Q: What surface of the target does this binder cover?

A: It covers an exposed strand edge and the adjoining sheet face of the bacterial protein TdcF. Every structure and outcome here comes from computation, with no affinity measured.

Q: The target sequence is: MVFISGQLPINPATGEMPEGVSAQTEQSLKNLEAILNEAGCTFDNVVKSTCYLADMSYFGEMNAVYGKYFKGDYPARAAFAVKELPKKALVEIEMIAAK

The starting minibinder, 86 residues long, is: MRYVVEIFLKSGRTLTAEFDVKPDGTTDVKMYDDAEPDELISPGIIEAPNVNEEAVAETAIHVFDKNGIPESEVKGHVVTRYDDNQ

How does mutating binder proline 43 to glutamate affect affinity? This strand residue rests against target Ala81, and their backbones hydrogen-bond.

A: Predicted affinity increases, and this design becomes the incumbent, the base for further mutations. Glu43 keeps the backbone bond and reaches target Met56. Binder Ile46 now meets target Phe80, and binder Asn67 bonds to the Ala81 backbone. A longer, less constrained residue may seat the strand better.

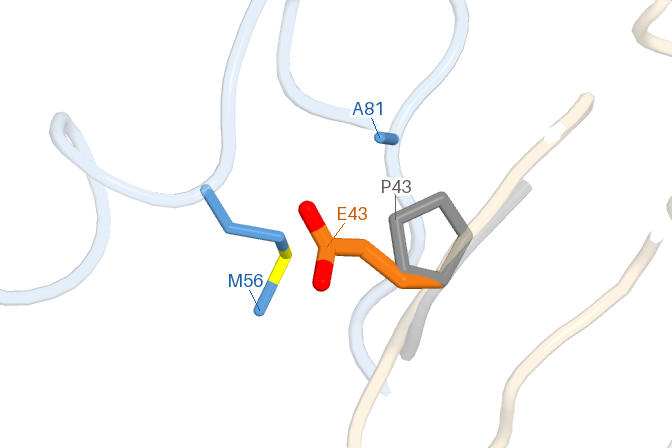
Proline 43 to glutamate beside target Met56 and Ala81, with the old side chain gray, the new orange and target residues blue. Dashes in these pictures mark polar contacts in a single prediction; the text goes by what most predictions agree on, which may be fewer bonds.

Q: True or false: leucine 40 to tyrosine plus serine 42 to isoleucine boosts affinity. Loop residue Leu40 grazes target Lys83, while strand residue Ser42 hydrogen-bonds to the target's Ala81 backbone.

A: False; predicted affinity falls sharply. Tyr40 finds no lasting partner, and Ile42 trades the hydrogen bond for contact with target Phe80. Binder Ile46, His62 and Asn67 also lose contacts. Either mutation could be responsible.

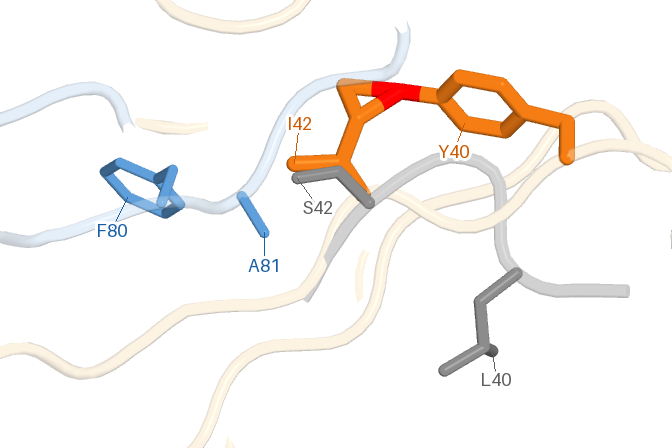
Serine 42 to isoleucine and leucine 40 to tyrosine, with target Phe80 and Ala81.

Q: Is serine 42 to alanine alone, removing the hydroxyl that bonds to target Ala81, better, worse or a tie?

A: Far worse, by prediction. Ala42 only brushes Ala81, binder Ile46 leaves target Phe80, and binder Asn67 loses its Ala81 bond. The hydroxyl probably anchors this whole neighborhood.

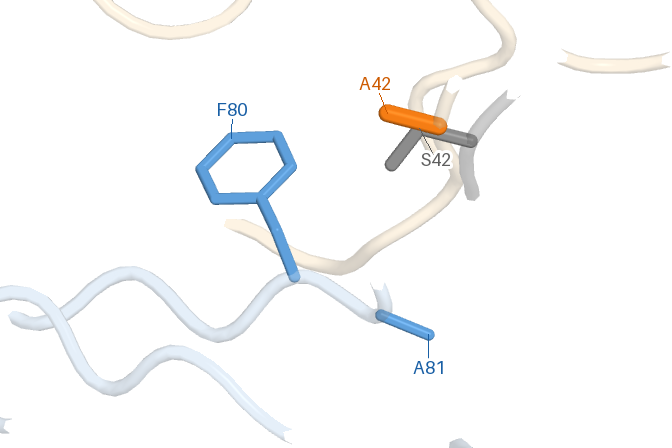
Serine 42 to alanine, with target Phe80 and Ala81.

Q: Does asparagine 67 to histidine cost any binding? From the binder's helix, Asn67 bonds to the target's Ala81 backbone and touches its Val82.

A: Yes, much predicted binding is lost. His67 still touches Val82 but lacks the hydrogen bond, and binder Ile46 leaves target Phe80. The ring probably cannot reproduce the amide's bonding geometry.

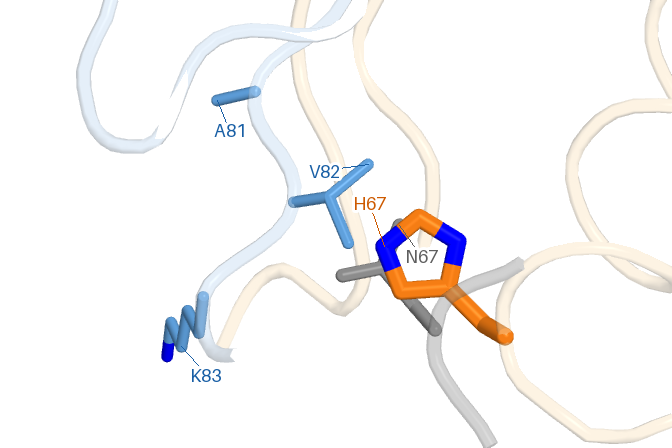
Asparagine 67 to histidine, with target Ala81, Val82 and Lys83.

Q: Evaluate histidine 62 to arginine with valine 78 to arginine. Helix residue His62 hydrogen-bonds to target Tyr52, while strand residue Val78 has no persistent target contact.

A: Predicted affinity increases, and both mutations join Glu43 in the incumbent. Arg62 forms a salt bridge with target Glu94, despite lying near the target's similarly charged Lys48. Arg78 stays off the interface. The bridge is a plausible cause, but the two mutations are not separated.

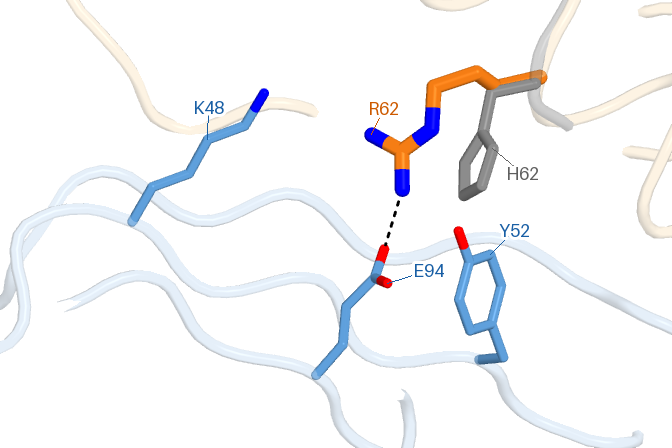
Histidine 62 to arginine, with target Lys48, Tyr52 and Glu94.

Q: True or false: glutamate 43 to alanine plus glutamate 47 to alanine raises affinity. Their backbones pair with target Ala81 and Arg77 respectively; Glu43 also touches target Met56, and Glu47 salt-bridges Arg77.

A: False; modelled affinity drops steeply. The backbone bonds survive, but both side-chain interactions vanish. Binder Met31 also leaves target Phe80, though binder Ile46 gains target Ala78. Strand pairing seems to need side-chain support, but each mutation's share is unclear.

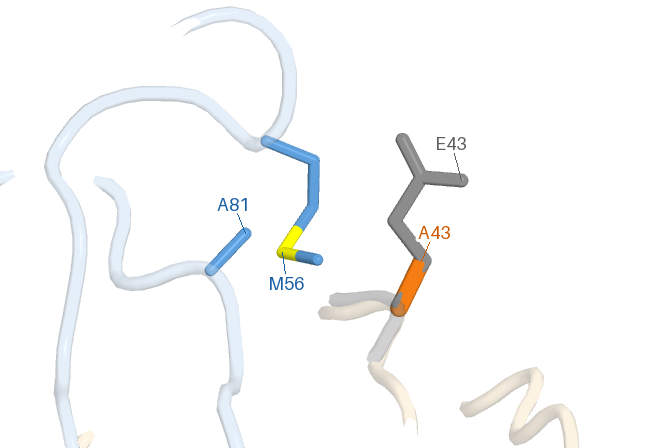
Glutamate 43 to alanine, with target Met56 and Ala81.

Q: Tag glutamate 47 to proline as better, worse or tie. Glu47 holds target Arg77 through both backbone and charge.

A: Predicted to be far worse. Pro47 merely leans against Arg77, and a new contact between binder Ile45 and target Met56 does not compensate. Proline has neither a backbone NH nor a charge, which likely loosens this end of the strand.

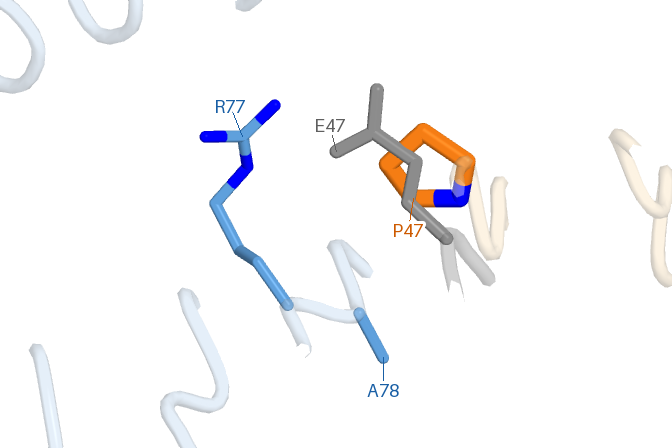
Glutamate 47 to proline, with target Arg77 and Ala78.

Q: Is there a cost to mutating asparagine 67 to aspartate, where the amide bonds to target Ala81 beside Val82?

A: Yes, predicted binding weakens. Asp67 retains Val82, but its hydrogen bond moves to the target's Lys83 backbone. Aspartate's side chain can only accept hydrogen bonds, so asparagine's donor group may be what suits Ala81.

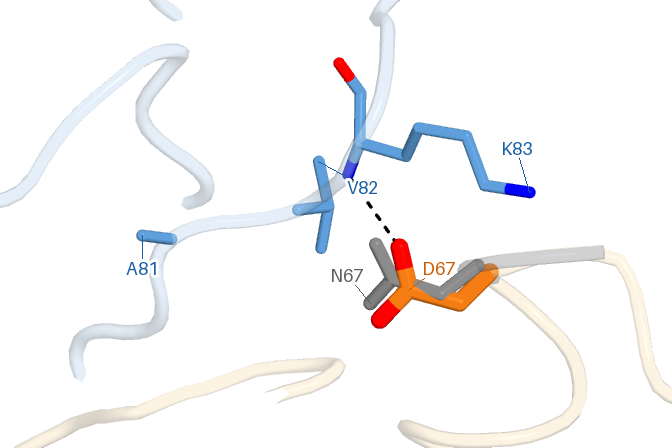
Asparagine 67 to aspartate, with target Ala81, Val82 and Lys83.

Q: What effect does glycine 44 to leucine have? In the pairing strand, Gly44 lightly touches target Met56, Ala79 and Phe80.

A: Predicted affinity decreases greatly. The binder cannot be placed reliably, so its new contacts are unknown. Possibly there is no room for a bulky side chain.

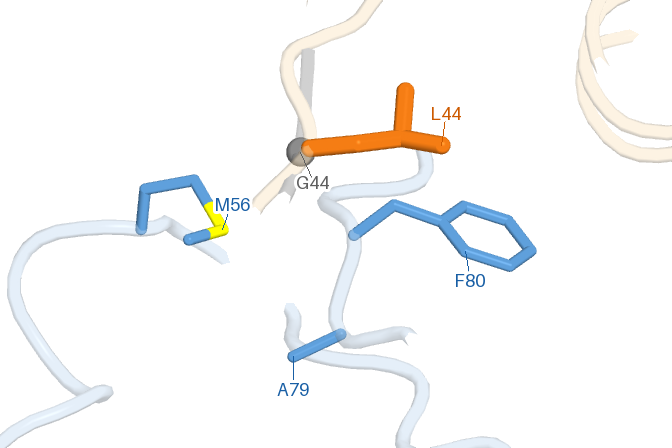
Glycine 44 to leucine, with target Met56, Ala79 and Phe80.

Q: True or false: glutamate 43 to arginine improves affinity. Glu43 lies against target Met56 and pairs with target Ala81.

A: False; predicted affinity stays about level, and the incumbent keeps Glu43. Arg43 makes the same contacts, suggesting that a long side chain matters more here than its charge.

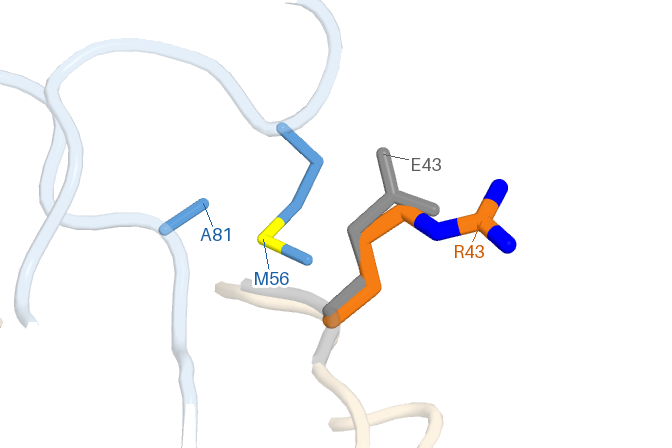
Glutamate 43 to arginine, with target Met56 and Ala81.

Q: Better, worse or tie for isoleucine 46 to tyrosine? This strand residue sits against target Phe80.

A: Worse, in the prediction. Tyr46 contacts target Ala78 instead. A branched aliphatic side chain probably fits beside Phe80 better than a long, flat ring.

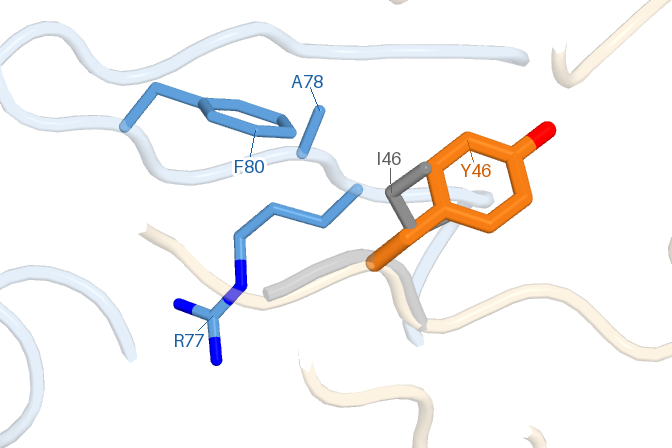
Isoleucine 46 to tyrosine, with target Arg77, Ala78 and Phe80.

Q: Does threonine 59 to phenylalanine with valine 63 to phenylalanine cost binding? Both helix residues touch target Phe80.

A: Yes, the predicted loss is large. Binder Phe59 only skims target Lys48 and Ala78. Binder Phe63 and Lys66 contact Phe80, but binder Val29, Met31 and Ile46 all lose it. The added bulk probably crowds the pocket around Phe80, though neither mutation can be singled out.

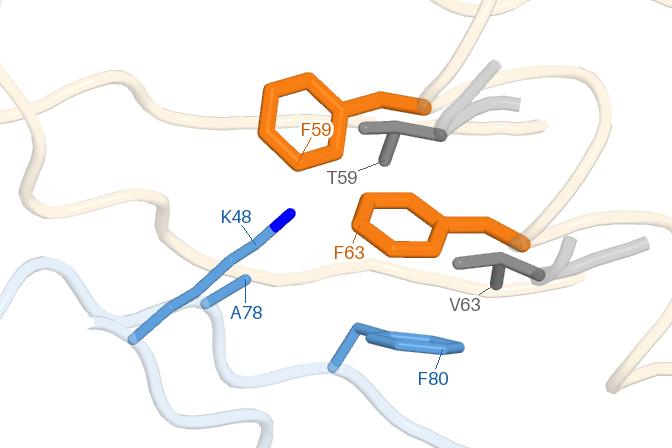
Valine 63 to phenylalanine and threonine 59 to phenylalanine, with target Lys48, Ala78 and Phe80.

Q: Assess isoleucine 46 to phenylalanine, again replacing a neighbor of target Phe80.

A: Computed affinity decreases. Phe46 shifts to target Ala78, while binder Ile45 gains contact with target Ala79. The resemblance to tyrosine suggests that the ring, rather than the hydroxyl, is the problem.

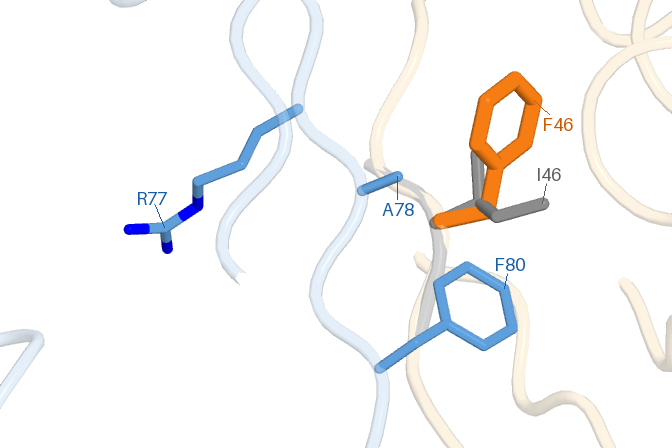
Isoleucine 46 to phenylalanine, with target Arg77, Ala78 and Phe80.

Q: True or false: glutamate 43 to valine plus asparagine 67 to alanine strengthens binding. Both old residues bond to target Ala81, and they touch target Met56 and Val82 respectively.

A: False; expected affinity goes down. Val43 preserves its position's contacts, whereas Ala67 loses the hydrogen bond and scarcely reaches Val82. That fits the other losses at position 67, although valine may contribute.

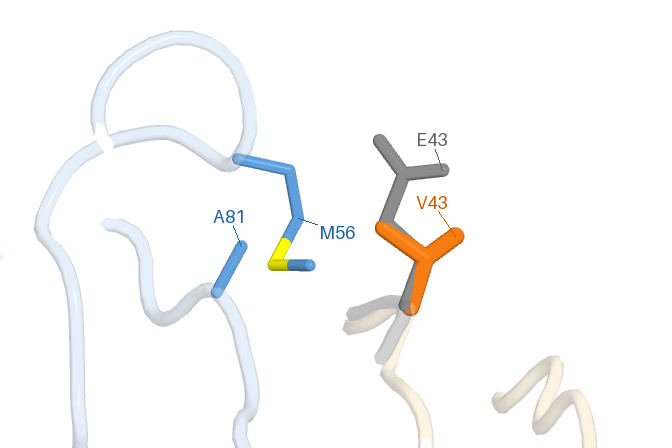
Glutamate 43 to valine, with target Met56 and Ala81.

Q: How would you tag glutamate 43 to valine with arginine 62 to histidine? Glu43 meets target Met56 and Ala81, and Arg62 bridges to target Glu94 near Lys48.

A: Worse, as modelled. Val43 again keeps its contacts, while His62 hydrogen-bonds to target Tyr52 and Glu94 without a salt bridge. This hints that arginine's charge helps, but valine's own effect is not isolated.

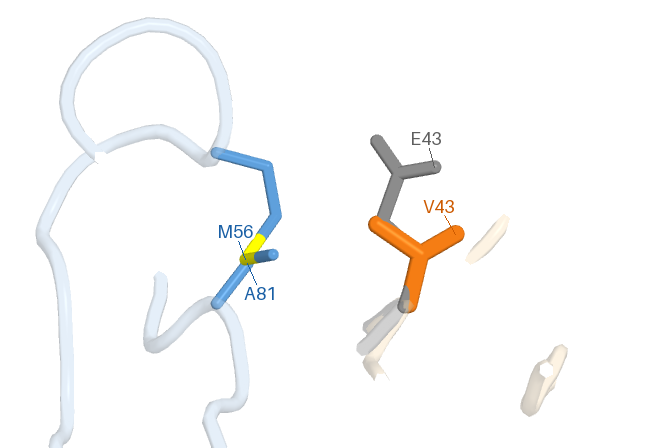
Glutamate 43 to valine, beside target Met56 and Ala81.

Q: Does isoleucine 41 to threonine cost anything? This strand residue has no stable contact with the target.

A: No, predicted binding roughly holds, and the incumbent stays. Thr41 does not engage the target either, which probably explains the tie.

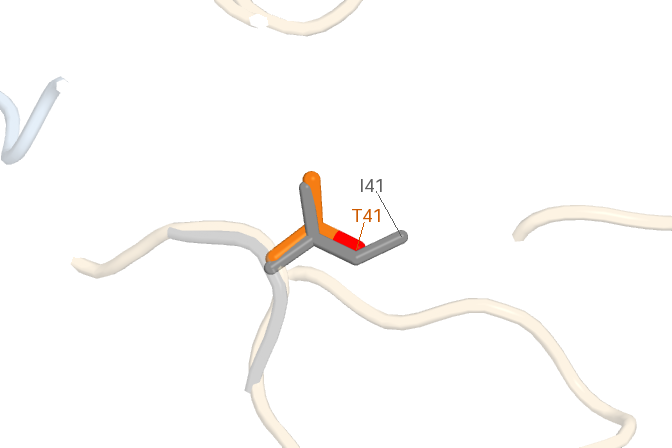
Isoleucine 41 to threonine, with no target residue near enough to draw.

Q: Which design is best overall?

A: The one combining proline 43 to glutamate, histidine 62 to arginine and valine 78 to arginine. It is predicted to bind far better than the start, with a confidently modelled interface. Its sequence is: MRYVVEIFLKSGRTLTAEFDVKPDGTTDVKMYDDAEPDELISEGIIEAPNVNEEAVAETAIRVFDKNGIPESEVKGHRVTRYDDNQ

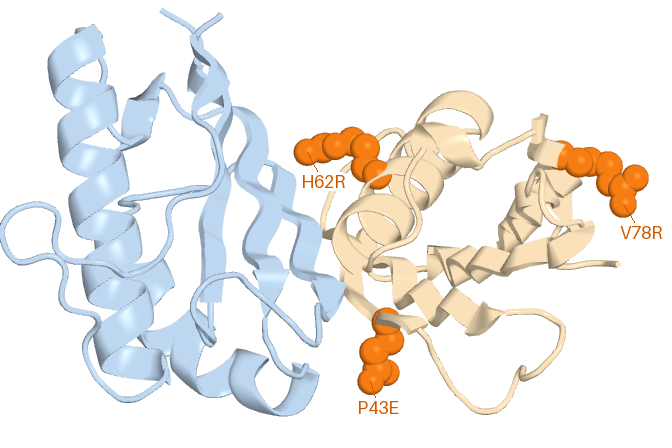
The final complex, with the target pale blue, the binder pale orange and side chains that differ from the start as orange spheres.

Q: What does this target want from a binder?

A: The predictions favor a strand whose positions 43, 45 and 47 pair with the backbones of target Ala81, Ala79 and Arg77. Along it, they prefer serine at 42 for its hydroxyl, a long side chain at 43 against target Met56, glycine at 44, and glutamate at 47 opposite Arg77.

They also favor surrounding target Phe80 with the binder's nonaromatic Val29, Met31, Ile46, Thr59 and Val63. On the binder's helix, positive Arg62 and Lys66 meet target Glu94 and Glu92, while Asn67 offers its amide to the target's Ala81 backbone.

They disfavor removing the hydroxyl at 42 or the amide at 67, placing leucine at 44 or proline at 47, and adding aromatic rings at 46 or at 59 and 63 together.